Minibinder edits against Nocardioides CheX

The binder covers a largely helical face of the chemotaxis protein CheX from Nocardioides. Exposed hydrophobic side chains lie beside a cluster of acids, with a strand and loop along one edge. The binder has 81 residues and meets this face mainly through its second and third helices. All structures and binding effects here come from computational prediction rather than experiment.

Target sequence: MHPTTHPAIHVAPGAGDVMAMVNEVWSTFVDAAPLFPTSPIEADRSRSAQVRVTGAWSGMVTLEVSEVAARAVTRHMLAMSEITPEDVTDAIGELVNMIGGNVKSLMPEPSILSLPMVAAGHIAVPSEATEVTRLDLLWHDEPLILRIHSLENDTRSTP

Starting binder: DDDDEEELKEKLEELAELVERLIDSSPDSDSDYLQKRYEELKETFEQIGDDFESKLKAINELQRFAKFLLKLLKKKEKKDD

Backbone model:
């Protein structure tokens, strides 16, 4: 008999694979300059973007960037010096969509990628979510954090 | 009503055709990621349903994606000069 209350083991994508996919998205759409790993970055008032993956694996992919980085990324992606707050929202949202799609491809199928959420500051995650990957990165000396949280699909909350 | 529903269907089809043309016009290096992103959007649209509100959400997302694609193409034209 399979225990129905046993906690699920959180499946995590390989950190090296995540790093490679982030660099590939970055070099394609943002800048040829690579992202470099760094010591853990303190949280600050930055821009955040998040997508959710739901299905055989469920979780969240969150990109947190400094305000300076968010604007610089947007200028690079769009090749524009004059950008609006809406441009920043759209650019950061598309980045997290592309990174999230790559993360989804590393995880068990089938699953669905949500529409992105973009916010100033931090986007909260559910208390039941477990951070399974964290990359602390620098791009042109500006901090970026990529977080991946895993959600339990069914084992603890299924009646 | 039926007229509003048909209008949304037509708008969605027009946007989808525009997005497809913009992806086809994109450089090969971008195209794989953009096509994957578009395929994922279509999967999302299938899951959120086909009622009026869901179609409005789909239209809004395709408009946002098309705006992004247009700006990428402008970047590429500048680079080709």

Each design is compared with the parent, the best design up to that point. Edits are always to the binder, and three-letter residue names belong to the target unless marked otherwise.

The first design changes arginine 37 to tyrosine in helix 2, where the arginine forms a salt bridge with Glu94 and rests against Asn97. Predicted affinity falls relative to the parent. No reliable pose emerges, but losing the positive partner for Glu94 is a likely cause.

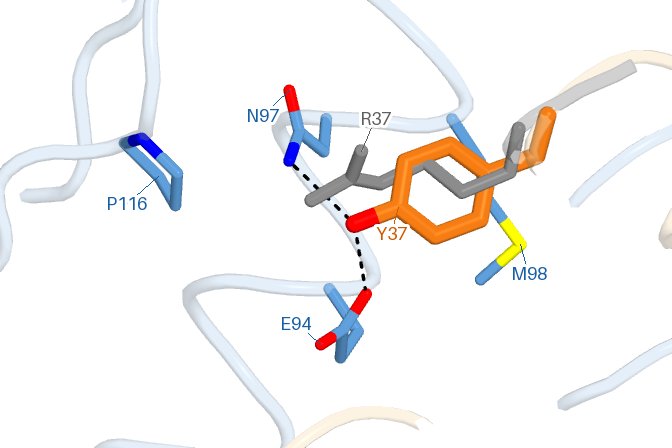
Arginine 37 to tyrosine near Glu94 and Asn97, with the old side chain gray, the new one orange and target residues blue. These views use one predicted model apiece and draw its polar contacts as dashes; a bond that most other predictions lack is treated as absent in the text.

Alanine 58 to valine alters a helix 3 residue with no consistent target contact. Modelled engagement improves, and this design becomes the parent. The valine reaches Leu115, while binder Glu61 gains contact with Pro116 and binder Lys67 loses its bridge to Asp90. The larger side chain probably fills space beside the hydrophobic loop.

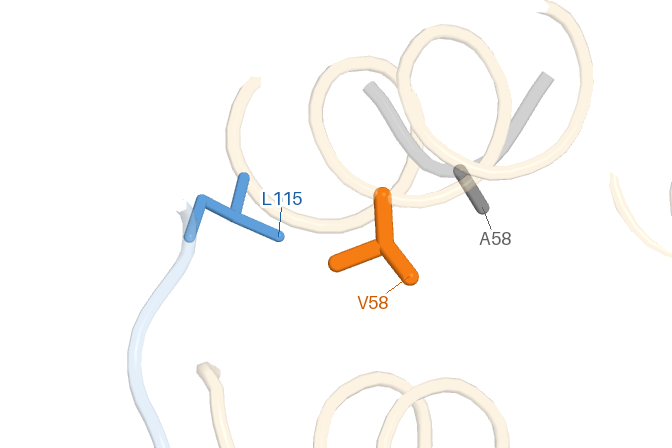
Alanine 58 to valine beside Leu115.

The next design combines glutamate 61 to arginine, phenylalanine 68 to tyrosine and lysine 75 to tyrosine. The glutamate lies on Leu115 and Pro116, near the like charge of Glu94. The phenylalanine contacts Met77, Leu78, Glu94 and Met98, and the lysine touches Ala79 and hydrogen-bonds to the His76 backbone. Together the edits sharply reduce predicted binding. The pose is uncertain, and no single edit can be blamed.

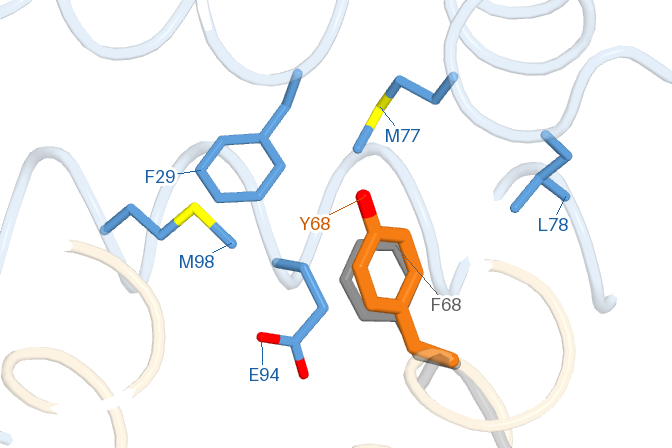
Phenylalanine 68 to tyrosine near Met77, Leu78 and Met98, with the variant laid onto the earlier design's pose.

Leucine 72 to valine shortens a helix 3 side chain that leans on Phe29. This binder is expected to hold less well than the parent. The valine appears too short to reach the target, and binder Phe68 picks up Phe29 while giving up Leu78.

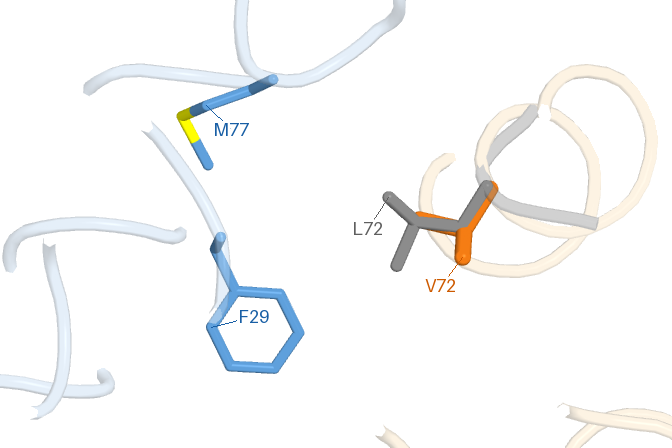
Leucine 72 to valine near Phe29 and Met77.

Phenylalanine 65 to lysine replaces a helix 3 ring that only grazes Glu94. Predicted affinity decreases, and the model settles on no dependable pose. Although a nearby acid could pair with lysine, the ring may supply packing that a flexible, charged chain cannot.

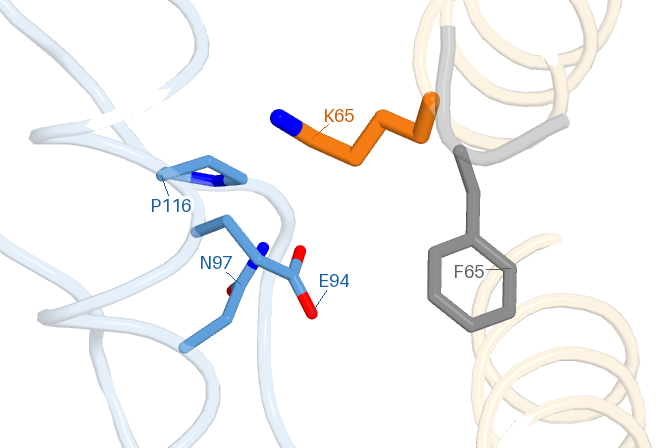
Phenylalanine 65 to lysine near Glu94, Asn97 and Pro116.

Glutamate 61 to arginine and phenylalanine 68 to tyrosine now appear as a pair, altering the contacts with the Leu115 loop and the Met77 patch. Computed engagement is greatly reduced, again without a trustworthy pose. The earlier edit at position 75 is therefore not needed for a large loss, though these two remain unseparated.

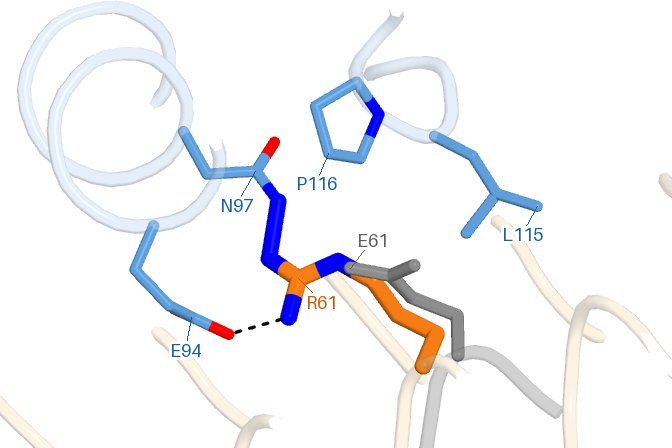
Glutamate 61 to arginine near Glu94, Leu115 and Pro116.

Aspartate 30 to glutamine and glutamate 40 to asparagine both fall in helix 2. The aspartate sits against Phe29, while the glutamate touches Leu113 and forms a salt bridge with Lys104. The pair strongly boosts predicted binding, and both edits carry forward. The glutamine keeps Phe29, packs against Thr28 and hydrogen-bonds to its backbone, and the asparagine keeps Leu113 without the salt bridge. Neutral amides may be easier to bury here than acids, but each edit's share is unknown.

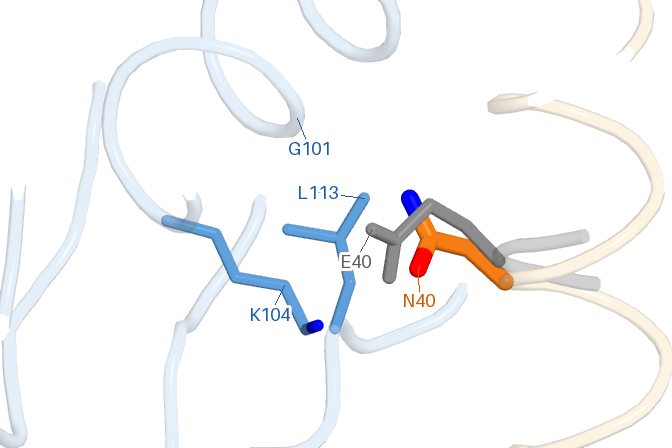
Glutamate 40 to asparagine beside Gly101, Lys104 and Leu113.

Phenylalanine 65 to arginine replaces the ring, which in this parent packs against Glu94. The binder is predicted to hold far less well. The arginine forms a salt bridge with Glu94 and touches Pro116, but binder Leu34 loses Phe29 and binder Glu61 loses Pro116. The new charge pair seems not to repay the disturbed packing.

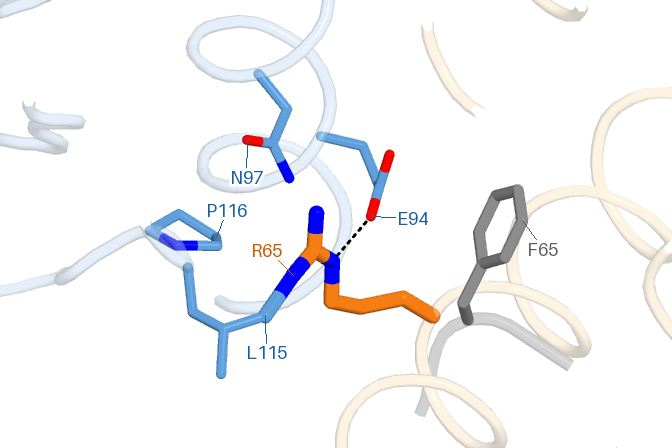
Phenylalanine 65 to arginine near Glu94 and Pro116.

Phenylalanine 68 to leucine shrinks the helix 3 residue that contacts Met77, Leu78, Ala91 and Glu94. Predicted affinity drops. Leucine keeps Met77 and Glu94 but misses Leu78 and Ala91, which suggests that this hydrophobic patch needs the full breadth of a ring.

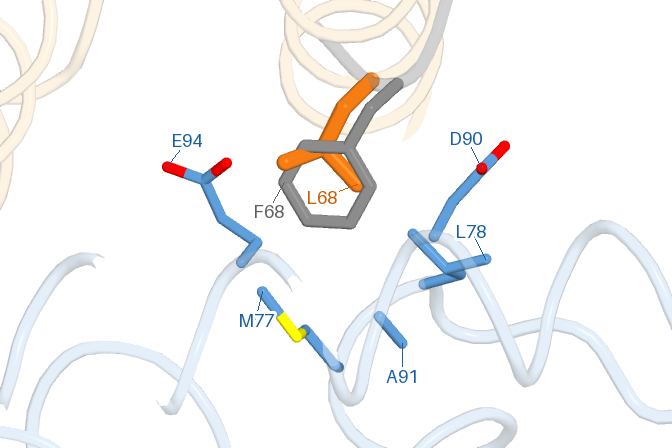
Phenylalanine 68 to leucine among Met77, Leu78, Ala91 and Glu94.

Serine 29 to lysine comes with glutamate 61 to glutamine. The serine, in helix 2, brushes Thr28, and the glutamate lies on Leu115 and Pro116 near Glu94. Modelled engagement is comparable to the parent's, and the parent stays. The lysine touches Glu24, the glutamine keeps the loop contacts, and binder Arg64 bridges to Asp90. Removing the like charge near Glu94 brings no evident gain in this pairing.

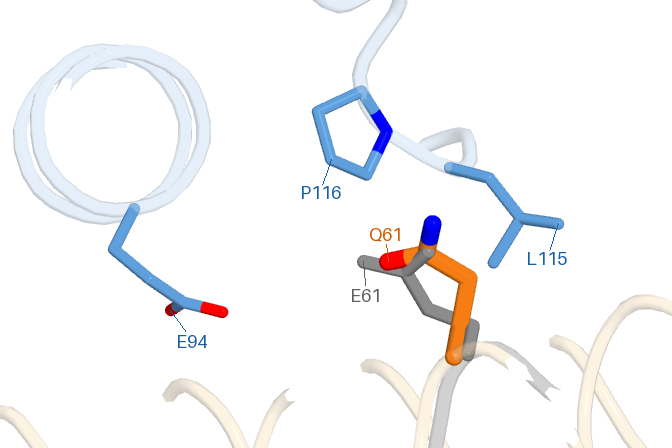
Glutamate 61 to glutamine near Glu94, Leu115 and Pro116.

Another design joins glutamine 30 to arginine, phenylalanine 65 to leucine and lysine 71 to glutamine. The old residues contact Thr28 and Phe29, Glu94, and Leu78 and Met80, respectively, and the lysine also bridges to Asp87. The edits greatly reduce expected binding. Position 30 keeps its contacts, position 65 now only skims Glu94, and position 71 retains just Leu78. The helix 3 losses are plausible causes, even though binder Lys67 takes over the bridge to Asp87.

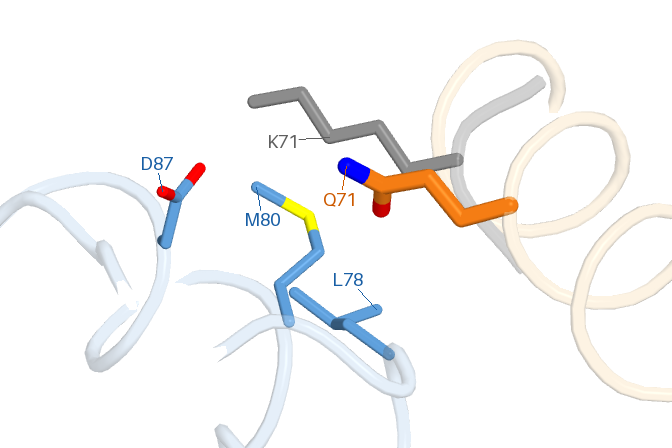
Lysine 71 to glutamine near Leu78, Met80 and Asp87.

Phenylalanine 68 to tyrosine and leucine 72 to methionine alter the residues on the Met77 patch and Phe29. This binder is modelled to hold much less well than the parent. Methionine keeps Phe29, and tyrosine trades Ala91 for Met98. A hydroxyl may fit poorly among these hydrophobic groups, which would agree with every design bearing this tyrosine, although it is never tried alone.

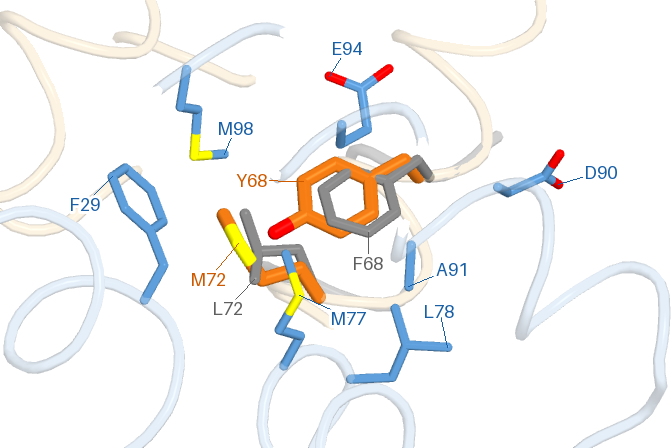
Phenylalanine 68 to tyrosine and leucine 72 to methionine near Phe29, Met77, Leu78 and Met98.

Arginine 37 to tyrosine is paired with glutamate 61 to glutamine, replacing Glu94's salt-bridge partner and its like-charged neighbor. Predicted affinity falls steeply. The tyrosine packs against Glu94 and hydrogen-bonds to Asn97, while the glutamine keeps Leu115 but loses Pro116. As with the tyrosine alone, the missing salt bridge is a likely contributor.

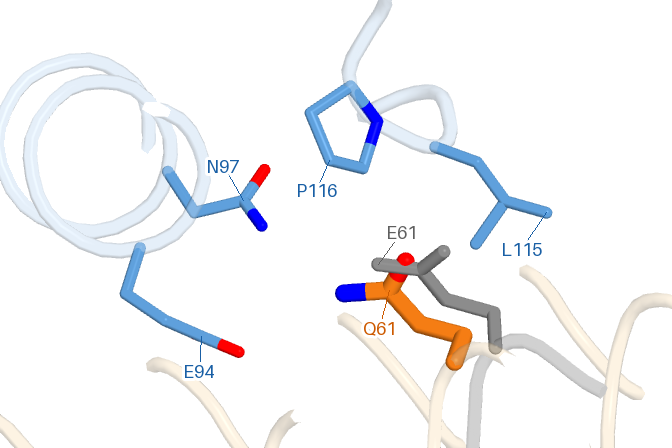
Glutamate 61 to glutamine near Glu94, Asn97, Leu115 and Pro116.

Leucine 34 to threonine, arginine 37 to threonine and lysine 57 to tryptophan come together. The leucine rests on Phe29, the arginine pairs with Glu94, and the lysine skims Leu115. Computed engagement is much reduced. Position 34 keeps Phe29 and the tryptophan packs against Leu115, but position 37 scarcely reaches the target and binder Gln30 loses its hydrogen bond to Thr28. A loosened helix 2 may be responsible.

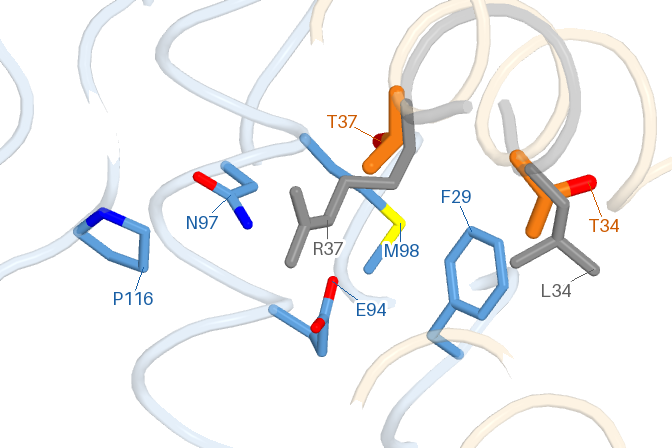
Arginine 37 to threonine and leucine 34 to threonine near Phe29, Glu94 and Asn97.

Glutamine 47 to isoleucine, in helix 2 against Ile112, accompanies phenylalanine 68 to leucine on the Met77 patch. The pair sharply lowers predicted binding. Isoleucine keeps Ile112, and leucine again misses Leu78 and Ala91. The contacts do not explain why the loss exceeds that of the leucine alone.

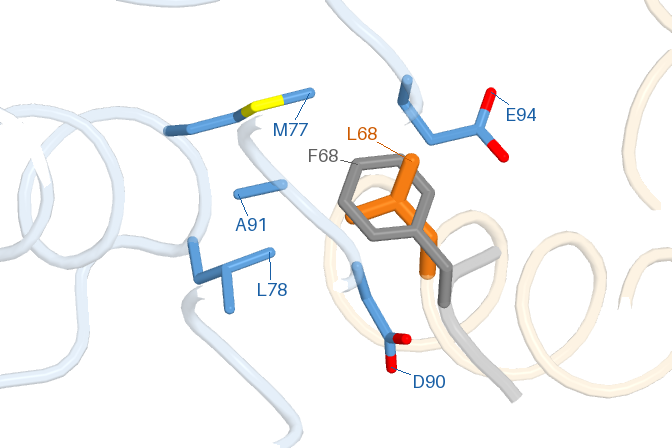
Phenylalanine 68 to leucine near Met77, Leu78 and Ala91.

Leucine 34 to phenylalanine enlarges a helix 2 residue that rests on Phe29. The binder is expected to hold about as well as the parent, which is kept. The ring makes the same contact, so either hydrophobic side chain seems to serve.

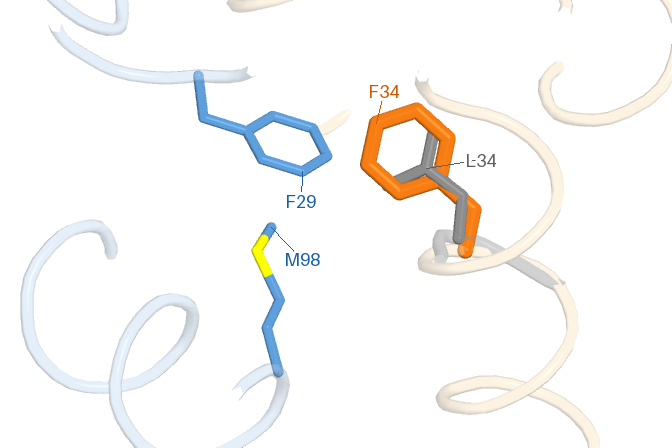
Leucine 34 to phenylalanine beside Phe29 and Met98.

Serine 29 to lysine returns with glutamine 47 to alanine and leucine 56 to alanine. The serine grazes Thr28, the glutamine touches Ile112, and the leucine, in helix 3, makes no lasting target contact. Predicted affinity increases, and all three edits enter the parent. The lysine packs against Thr28, position 47 keeps Ile112, position 56 stays out of contact, and binder Arg64 bridges to Asp90. Alanine may also steady the helices, but no edit can be credited individually.

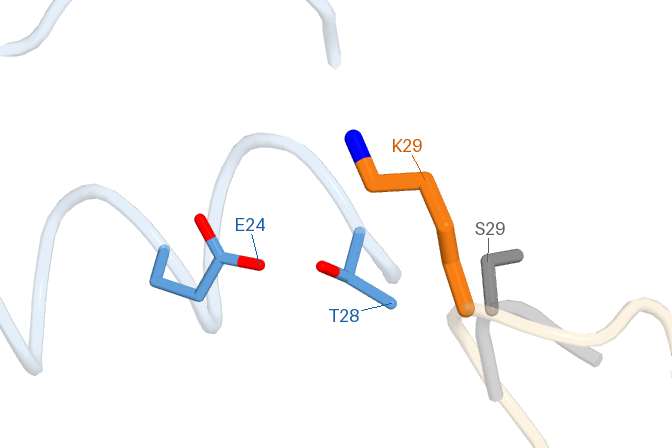
Serine 29 to lysine near Glu24 and Thr28.

Isoleucine 23 to leucine lies in helix 1, away from the target. Modelled engagement is reduced. The leucine also makes no contact, yet binder Asn40 loses a hydrogen bond to Lys104, binder Arg64 loses its bridge to Asp90, and binder Phe65 leaves Glu94. Altered internal packing may shift the binding helices.

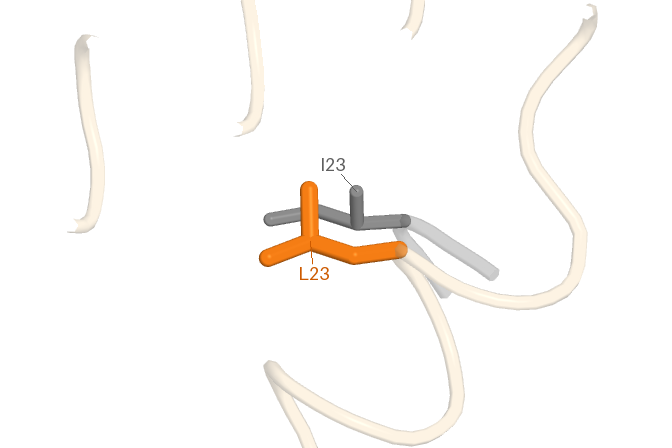
Isoleucine 23 to leucine, with no target residue close enough to be drawn.

Phenylalanine 65 to leucine, this time alone, replaces the ring against Glu94. The edit weakens predicted binding. Leucine only skims Glu94, and new contacts from binder Thr44 to Leu115 and binder Phe68 to Asp90 do not compensate. Since lysine and arginine also fare worse here, the ring's shape probably matters beyond its hydrophobicity.

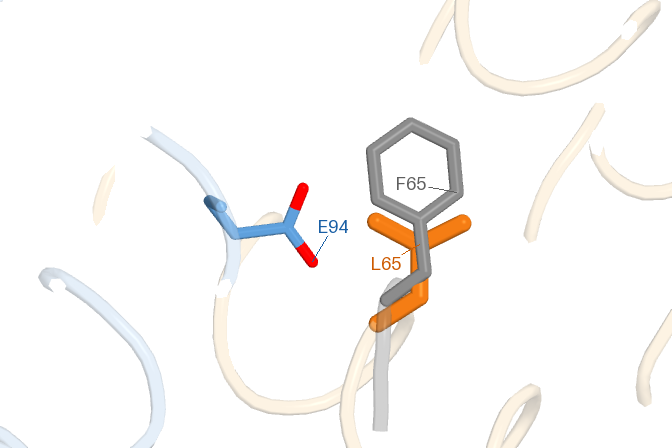
Phenylalanine 65 to leucine beside Glu94.

The best design carries serine 29 to lysine, aspartate 30 to glutamine, glutamate 40 to asparagine, glutamine 47 to alanine, leucine 56 to alanine and alanine 58 to valine. It is predicted to bind far better than the start, with a confidently modelled interface, although binder Val58 no longer makes a steady target contact.

Final binder: DDDDEEELKEKLEELAELVERLIDSSPDKQSDYLQKRYENLKETFEAIGDDFESKAKVINELQRFAKFLLKLLKKKEKKDD

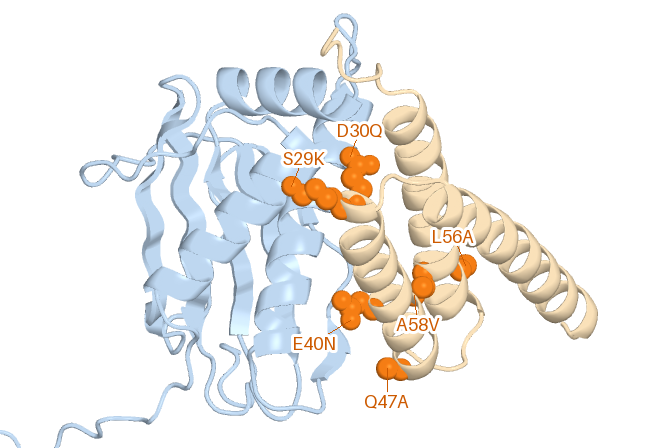
The final complex, with the target pale blue, the binder pale orange and side chains that differ from the start as orange spheres.

The predictions favor a binder that covers CheX's hydrophobic patches while pairing with its acids. Helix 3 does best with phenylalanine at 68 over Met77, Leu78 and Ala91, phenylalanine at 65 against Glu94, and leucine's reach at 72 toward Phe29. Helix 2 does best with arginine at 37 for Glu94, leucine or phenylalanine at 34 for Phe29, and neutral amides at 30 and 40, tried as a pair. Valine at 58 is favored near Leu115. Binder Arg64, Lys67 and Lys71 meet Asp90, Glu86 and Asp87, and binder Tyr33 covers Glu24, Val25 and Phe29, though none is varied alone.

The predictions disfavor shrinking positions 68 or 72, replacing the arginine at 37, putting a positive charge or leucine at 65, and swapping the isoleucine at 23 for leucine. Tyrosine at 68 and arginine at 61 are also suspect, on evidence from combined edits only.